Interviewer: What is the starting design, and how does it sit on its target, a putative PIN family toxin component of a toxin-antitoxin system from Chloroflexota?

Target: MRIVLDTNVLVSALVAAKSAPAQILARCHSGELELVASPDSLAELRRVLHYPHIRKRLTYSDEQIEGYVAYLEQTAVLLTPTITVQAVPGDPDDDLFVALALEAQAPYLVSGDKHLLSVGHYAGVTILKPAAFLQLWQTLHPEPE

Starting antibody Fv: VH: QVQLQQSDAELVKPGASVKISCKASGYSFDERSIHWVKQKPEQGLEWIGYIYPGLGRTKYNEKFKGKATLTADKSSSTAYMQLNSLTSEDSAVYFCKMNSLAYWGQGTTLTVSS VL: DIVMTQSQKFMSTSLGNRVSVTCKASQNIFFFVAWFQQKPGQSPKTLIYSASYRFSGVPDRFTGSGSGTDFTLTINNVQSEDLAEYFCQQLFSSPPTFGGGTKLEIK

Folding the sequences together gives this model.
Amino acid sequence: MRIVLDTNVLVSALVAAKSAPAQILARCHSGELELVASPDSLAELRRVLHYPHIRKRLTYSDEQIEGYVAYLEQTAVLLTPTITVQAVPGDPDDDLFVALALEAQAPYLVSGDKHLLSVGHYAGVTILKPAAFLQLWQTLHPEPE
Amino acid sequence: QVQLQQSDAELVKPGASVKISCKASGYSFDERSIHWVKQKPEQGLEWIGYIYPGLGRTKYNEKFKGKATLTADKSSSTAYMQLNSLTSEDSAVYFCKMNSLAYWGQGTTLTVSS
Amino acid sequence: DIVMTQSQKFMSTSLGNRVSVTCKASQNIFFFVAWFQQKPGQSPKTLIYSASYRFSGVPDRFTGSGSGTDFTLTINNVQSEDLAEYFCQQLFSSPPTFGGGTKLEIK
């Protein structure tokens, strides 16, 4: 199953190993989920990880920022969207995540951003909080006997 | 089912070049990266780099820049690694792997013998 | 580059025992560690990813723990088929470096 994670979810995955963002990213690493990314979405992540308030909260070097971006690049399904959308009128900068999900035919976009969540559903893409997605995933993929 | 089939073992002379192949099946070749790993006896594993066939993107470990060249043929779903200016230090088993942790090729043994 | 250190190159144990393989990173890599098993003449096989998650089909006697710089692979109730070499790999920073390996022998 293909999914898109917004920038804040990818940052939040570094905060705690057992958090919902971290568990989702772990399943992308195993191949149970297929993380979809683009050069533009990875560039935004790199930029956000350089913000002083993020660096103060999470201790890492410039070298480790490049490492994390490279890790995601090497583990993701990497696409460059040709689709443009006007899906998030309250925050047009988030249109890129919806466009990426549509290009990849990813049924889910995982976000904690209120503007994306207020859209809720767009053209076959369902937008969920990390915890809600994990609960949905566990329902769809129950443990064998 | 995902499968990575590597070319046969090579015996080559110092100074030559070699091209190792990794044929992929069972998934969308253009949308997943292929990674290359070197394993020398008693020295462990080293990551060489990756190629992303759909985007033509490559990344290299700095240690292998100039030594290794990664290419892909989308029509045959085959990734290639060319190793240049071979020395005895290049004698190793070379693996291709998909960007998922689950799928490794069987390995290709390269022997560089004077 | 991040150096991954497995301080024990060799370990010997008996069937049914518990053994722990350690791996230390030269800097914080959070939980981005994988553990591999390699049997003689075979390709590596993934055991653990993200420090503590078992890969599909891996027996529950294999467990991973740790975060930050100190990581452990624990094998409970060691079986004869566990004769192999065990590697850690960090997946947080490029290049994704490997530990030197730990060879497990079963007497």

Designer: The structures and binding effects here are all computed, with none measured in a laboratory. Numbering is sequential along each chain. The heavy chain covers target Glu73 through Leu79 and forms salt bridges with target Arg2, Glu34 and Glu73. The light chain lays aromatic rings against the target helices bearing Leu14, Ala26, Tyr68 and Tyr71. Each variant is compared with the parent, the best design so far.

Interviewer: What does heavy-chain R57N + light-chain S93K do?

Designer: Computed binding goes down sharply, and no reliable pose emerges. Heavy-chain Arg57 pairs with target Glu73, a salt bridge that neutral asparagine cannot make, while light-chain Ser93 only grazes target Glu63 and Gly67. Either mutation could be responsible.

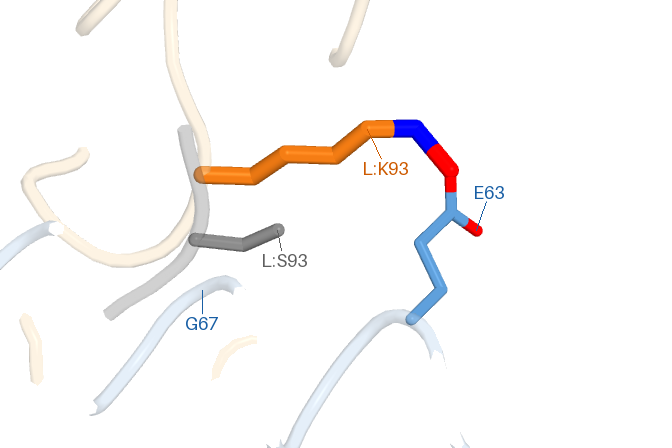
Light-chain S93K, with the old side chain gray, the new one orange, and target Glu63 and Gly67 blue. These views use one predicted model apiece and draw its polar contacts as dashes; the text follows the consensus of the predictions, so the two can differ.

Interviewer: And heavy-chain Y50F + light-chain S93R?

Designer: This variant is far less likely to bind, by the model, and its placement is uncertain. Phenylalanine lacks the hydroxyl with which heavy-chain Tyr50 can hydrogen-bond to target Glu73. A long, positive side chain at light-chain 93 may also fit poorly.

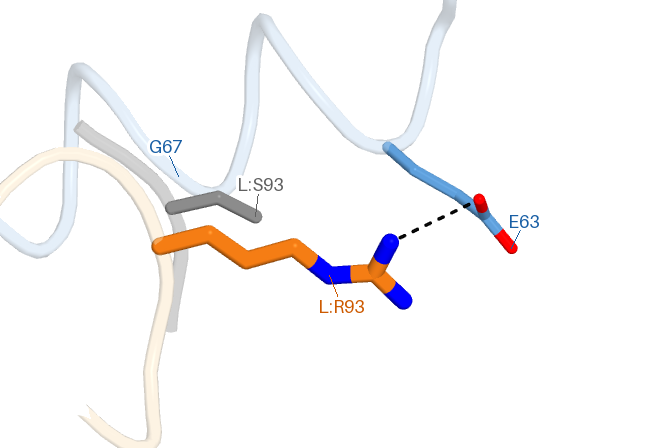
Light-chain S93R with target Glu63 and Gly67.

Interviewer: What about heavy-chain N99D + light-chain Y49D?

Designer: Computed binding drops steeply, leaving no dependable pose. Heavy-chain Asn99 hydrogen-bonds to the target backbone from Gln74 to Ala76, and aspartate's side chain cannot donate such bonds. Light-chain Tyr49 bonds to target Glu32, which an aspartate might repel.

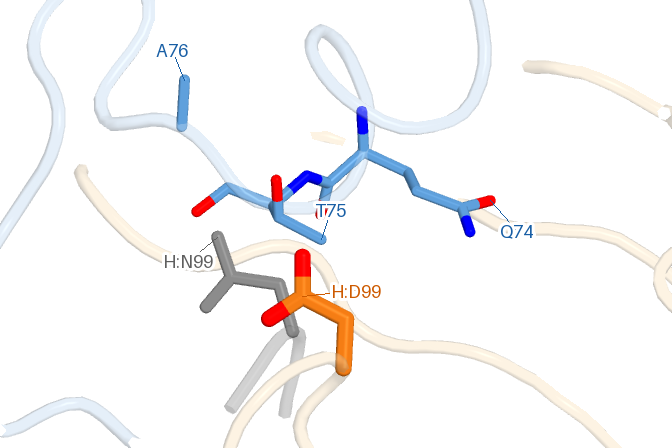
Heavy-chain N99D, laid onto the parent's pose, with target Gln74, Thr75 and Ala76.

Interviewer: How does light-chain F55I + S94K fare?

Designer: The model finds it much less likely to bind and cannot place it with confidence. Light-chain Phe55 rests on target Ser30, and light-chain Ser94 brushes target Gly67 and Ala70. That small nonpolar patch may be a poor home for lysine's charge.

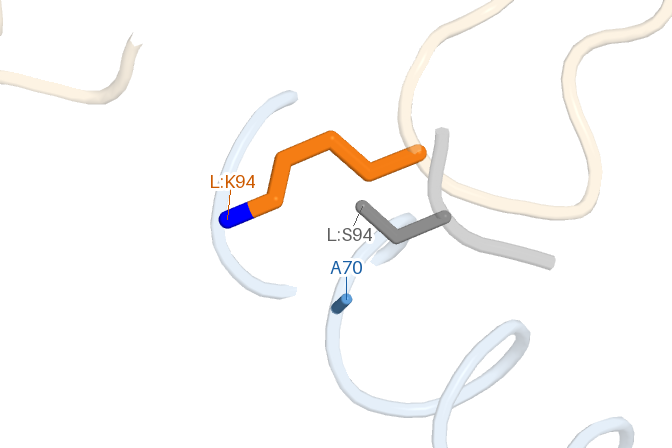
Light-chain S94K with target Ala70.

Interviewer: And heavy-chain S33A + light-chain F30G?

Designer: Computed binding goes up greatly, and this becomes the parent. The local contacts don't explain it: heavy-chain 33 gives up a hydrogen bond to the backbone of target Gln74, and light-chain 30 loses its packing against target Leu14. However, heavy-chain Glu31 gains a backbone-to-backbone bond with target Leu78, so the smaller residues may let the loops settle differently.

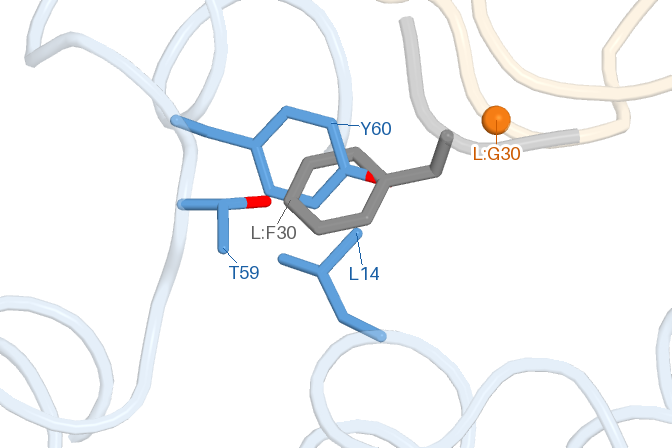
Light-chain F30G with target Leu14, Thr59 and Tyr60.

Interviewer: What comes of heavy-chain E31Q + L101G?

Designer: A large fall in computed binding. The salt bridge from heavy-chain 31 to target Arg2 becomes a hydrogen bond, and glycine removes the contact between heavy-chain Leu101 and target His29. Both losses may count.

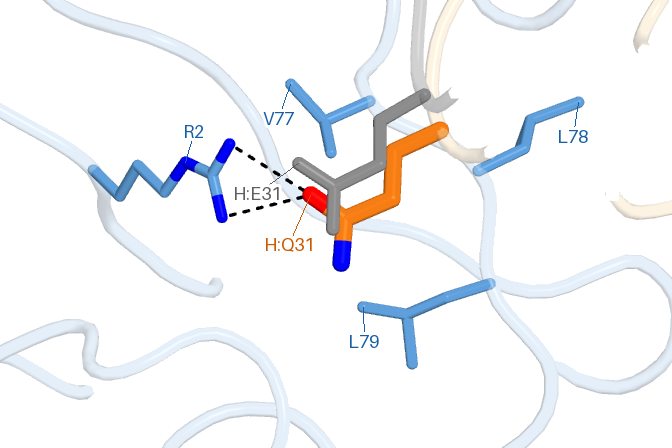
Heavy-chain E31Q with target Arg2, Val77, Leu78 and Leu79.

Interviewer: And heavy-chain E31Q + light-chain F31D?

Designer: It is less likely to bind, by the model. Glutamine again forfeits the charge pairing with target Arg2, while light-chain Asp31 loses the ring's contact with target Ala26 and finds no steady replacement.

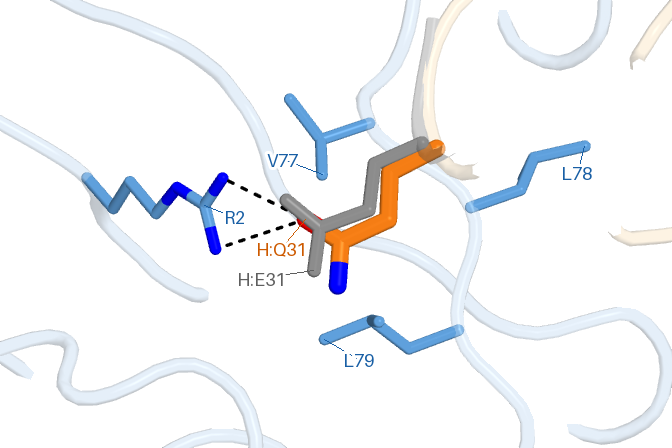
Heavy-chain E31Q beside target Arg2 and Val77 through Leu79.

Interviewer: What about heavy-chain E31V + light-chain R54G?

Designer: Computed binding goes down. Valine lies against target Val77 and Leu79 but leaves Arg2 unpaired, and glycine drops a hydrogen bond to the backbone of target Pro144. The negative charge at heavy-chain 31 looks useful, though it is never changed alone.

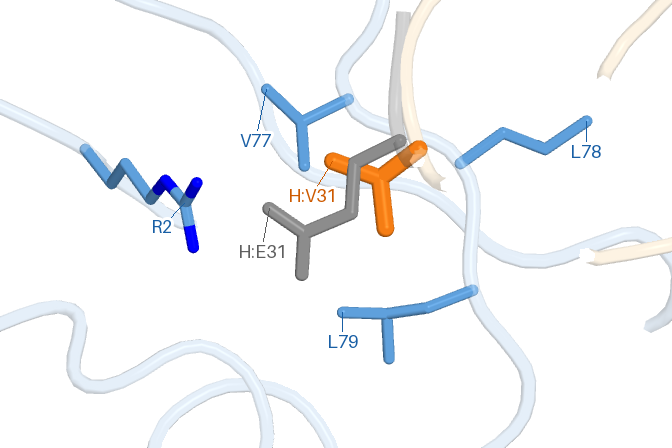
Heavy-chain E31V with target Arg2, Val77, Leu78 and Leu79.

Interviewer: How about heavy-chain Y52K + L101G?

Designer: By the model, binding is far less likely, with no trustworthy pose. The parent's heavy-chain Tyr52 packs against target Glu73, Gln74 and Leu78, and lysine may be a poor substitute. Glycine at heavy-chain 101 is again a suspect, since it could loosen its loop.

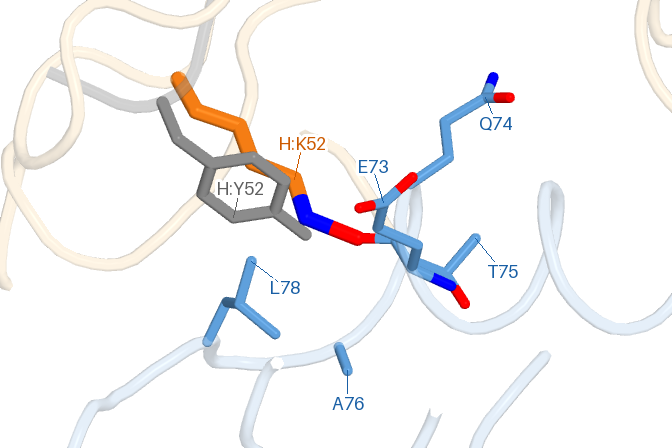
Heavy-chain Y52K with target Glu73 through Ala76 and Leu78.

Interviewer: And heavy-chain Y52L + N99I?

Designer: Computed binding declines. Leucine only skims target Leu78, and isoleucine meets target Tyr71 and Thr75 but loses asparagine's bonds to the backbone of Thr75 and Ala76. The tyrosine's backbone bonds vanish too, and the new packing apparently fails to compensate.

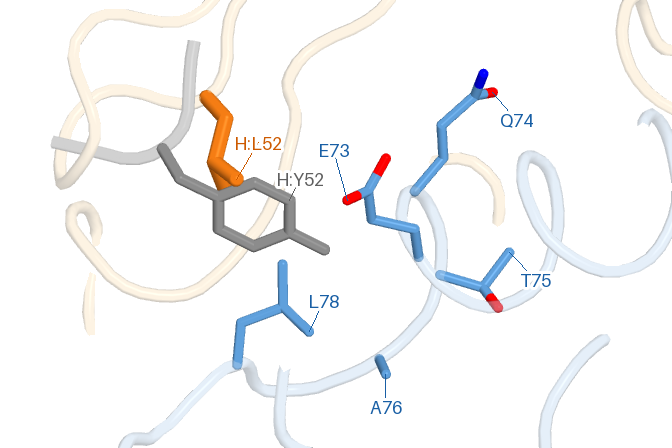
Heavy-chain Y52L with target Glu73 through Ala76 and Leu78.

Interviewer: What does heavy-chain L55S + N99R do?

Designer: It sends computed binding far down. Serine loses the contact with target Leu78, and arginine trades asparagine's backbone bonds for a salt bridge with target Glu34. Heavy-chain Glu31 also loses its bond to target Leu78. A new salt bridge seemingly cannot offset a disturbed fit along this stretch.

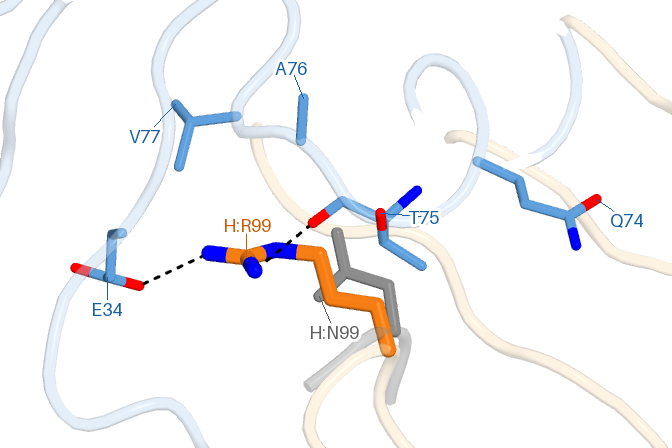
Heavy-chain N99R with target Glu34 and Gln74 through Val77.

Interviewer: And light-chain F92L + S94L?

Designer: This variant is more likely to bind, by the model, and both mutations carry forward. Light-chain Leu92 still touches target Tyr60, Gln64 and Tyr68, though the Leu14 contact and a backbone bond to Tyr68 disappear. Light-chain Leu94 reaches target Ala70, where serine has no steady contact, so added hydrophobic packing may explain the gain.

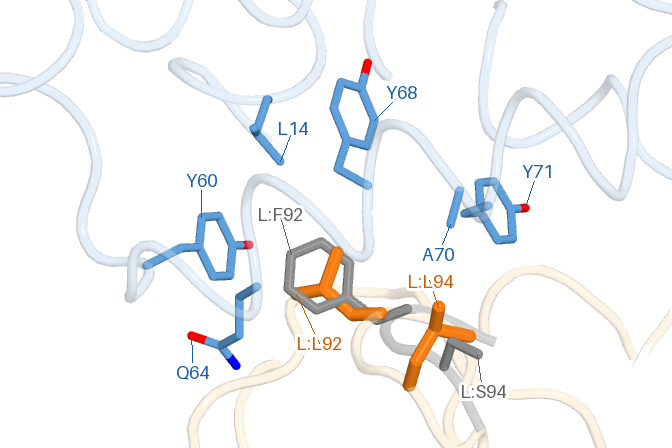
Light-chain F92L + S94L with target Leu14, Tyr60, Gln64, Tyr68, Ala70 and Tyr71.

Interviewer: What about heavy-chain N99R + light-chain L92F?

Designer: Computed binding falls heavily. The restored phenylalanine regains target Leu14, while arginine, like this parent's asparagine, only grazes target Gln74 and Thr75. These contacts explain little, but arginine's presence in another large loss suggests it is unsuitable here.

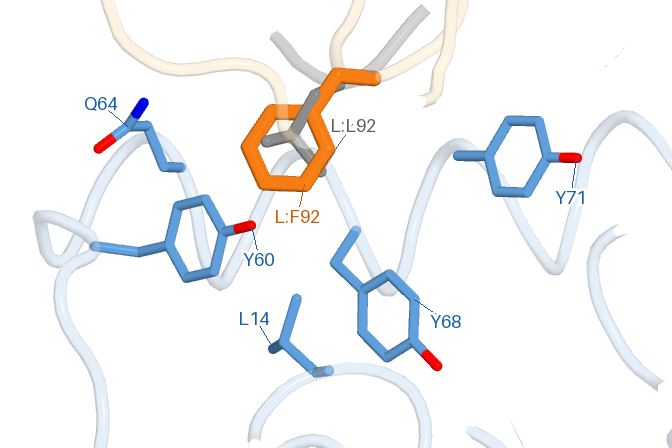
Light-chain L92F with target Leu14, Tyr60, Gln64, Tyr68 and Tyr71.

Interviewer: And heavy-chain Y52L + light-chain F55L?

Designer: Computed binding rises, making this the parent. Heavy-chain Leu52 loses a bond to the backbone of target Leu78 but packs against that residue and Glu73, while light-chain Leu55 keeps the contact with target Ser30. Heavy-chain Asn99 gains a hydrogen bond to target Gln74, and heavy-chain Ser100 meets target Thr75. The earlier loss with Y52L may therefore stem from N99I, though the parents differ.

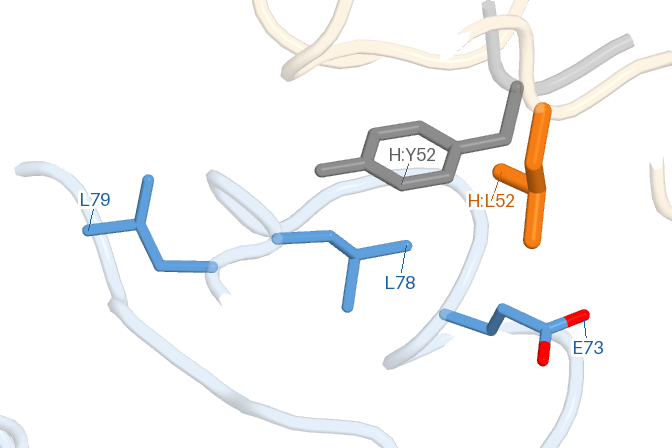
Heavy-chain Y52L with target Glu73, Leu78 and Leu79.

Interviewer: Which design is best overall?

Designer: The one with heavy-chain S33A + Y52L and light-chain F30G + F55L + F92L + S94L. Its predicted interface is confident, and its computed binding is far above the starting design's.

Final design: VH: QVQLQQSDAELVKPGASVKISCKASGYSFDERAIHWVKQKPEQGLEWIGYILPGLGRTKYNEKFKGKATLTADKSSSTAYMQLNSLTSEDSAVYFCKMNSLAYWGQGTTLTVSS VL: DIVMTQSQKFMSTSLGNRVSVTCKASQNIGFFVAWFQQKPGQSPKTLIYSASYRLSGVPDRFTGSGSGTDFTLTINNVQSEDLAEYFCQQLLSLPPTFGGGTKLEIK

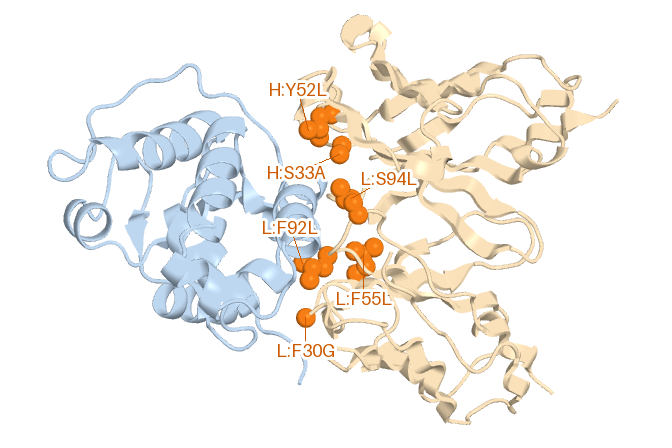
The final complex, with the target pale blue, the binder pale orange and side chains that differ from the start as orange spheres.

Interviewer: What does this target want from a binder?

Designer: Mutations come in pairs here, so individual preferences are inferences. On the heavy chain, the predictions favor complementary charges, with Glu31, Arg32 and Arg57 facing target Arg2, Glu34 and Glu73, respectively. They also favor hydrogen bonding from heavy-chain His35, Tyr50 and Asn99 to target Glu73 and Gln74, alongside a small heavy-chain residue at 33 and leucines at 52 and 55.

On the light chain, they favor glycine at 30, aromatic rings at 31, 32, 49 and 53 against the target helices, and leucines at 55, 91, 92 and 94. They argue against neutralizing heavy-chain Glu31, replacing heavy-chain Asn99, putting glycine at heavy-chain 101, or adding charge at light-chain 31, 49, 93 or 94.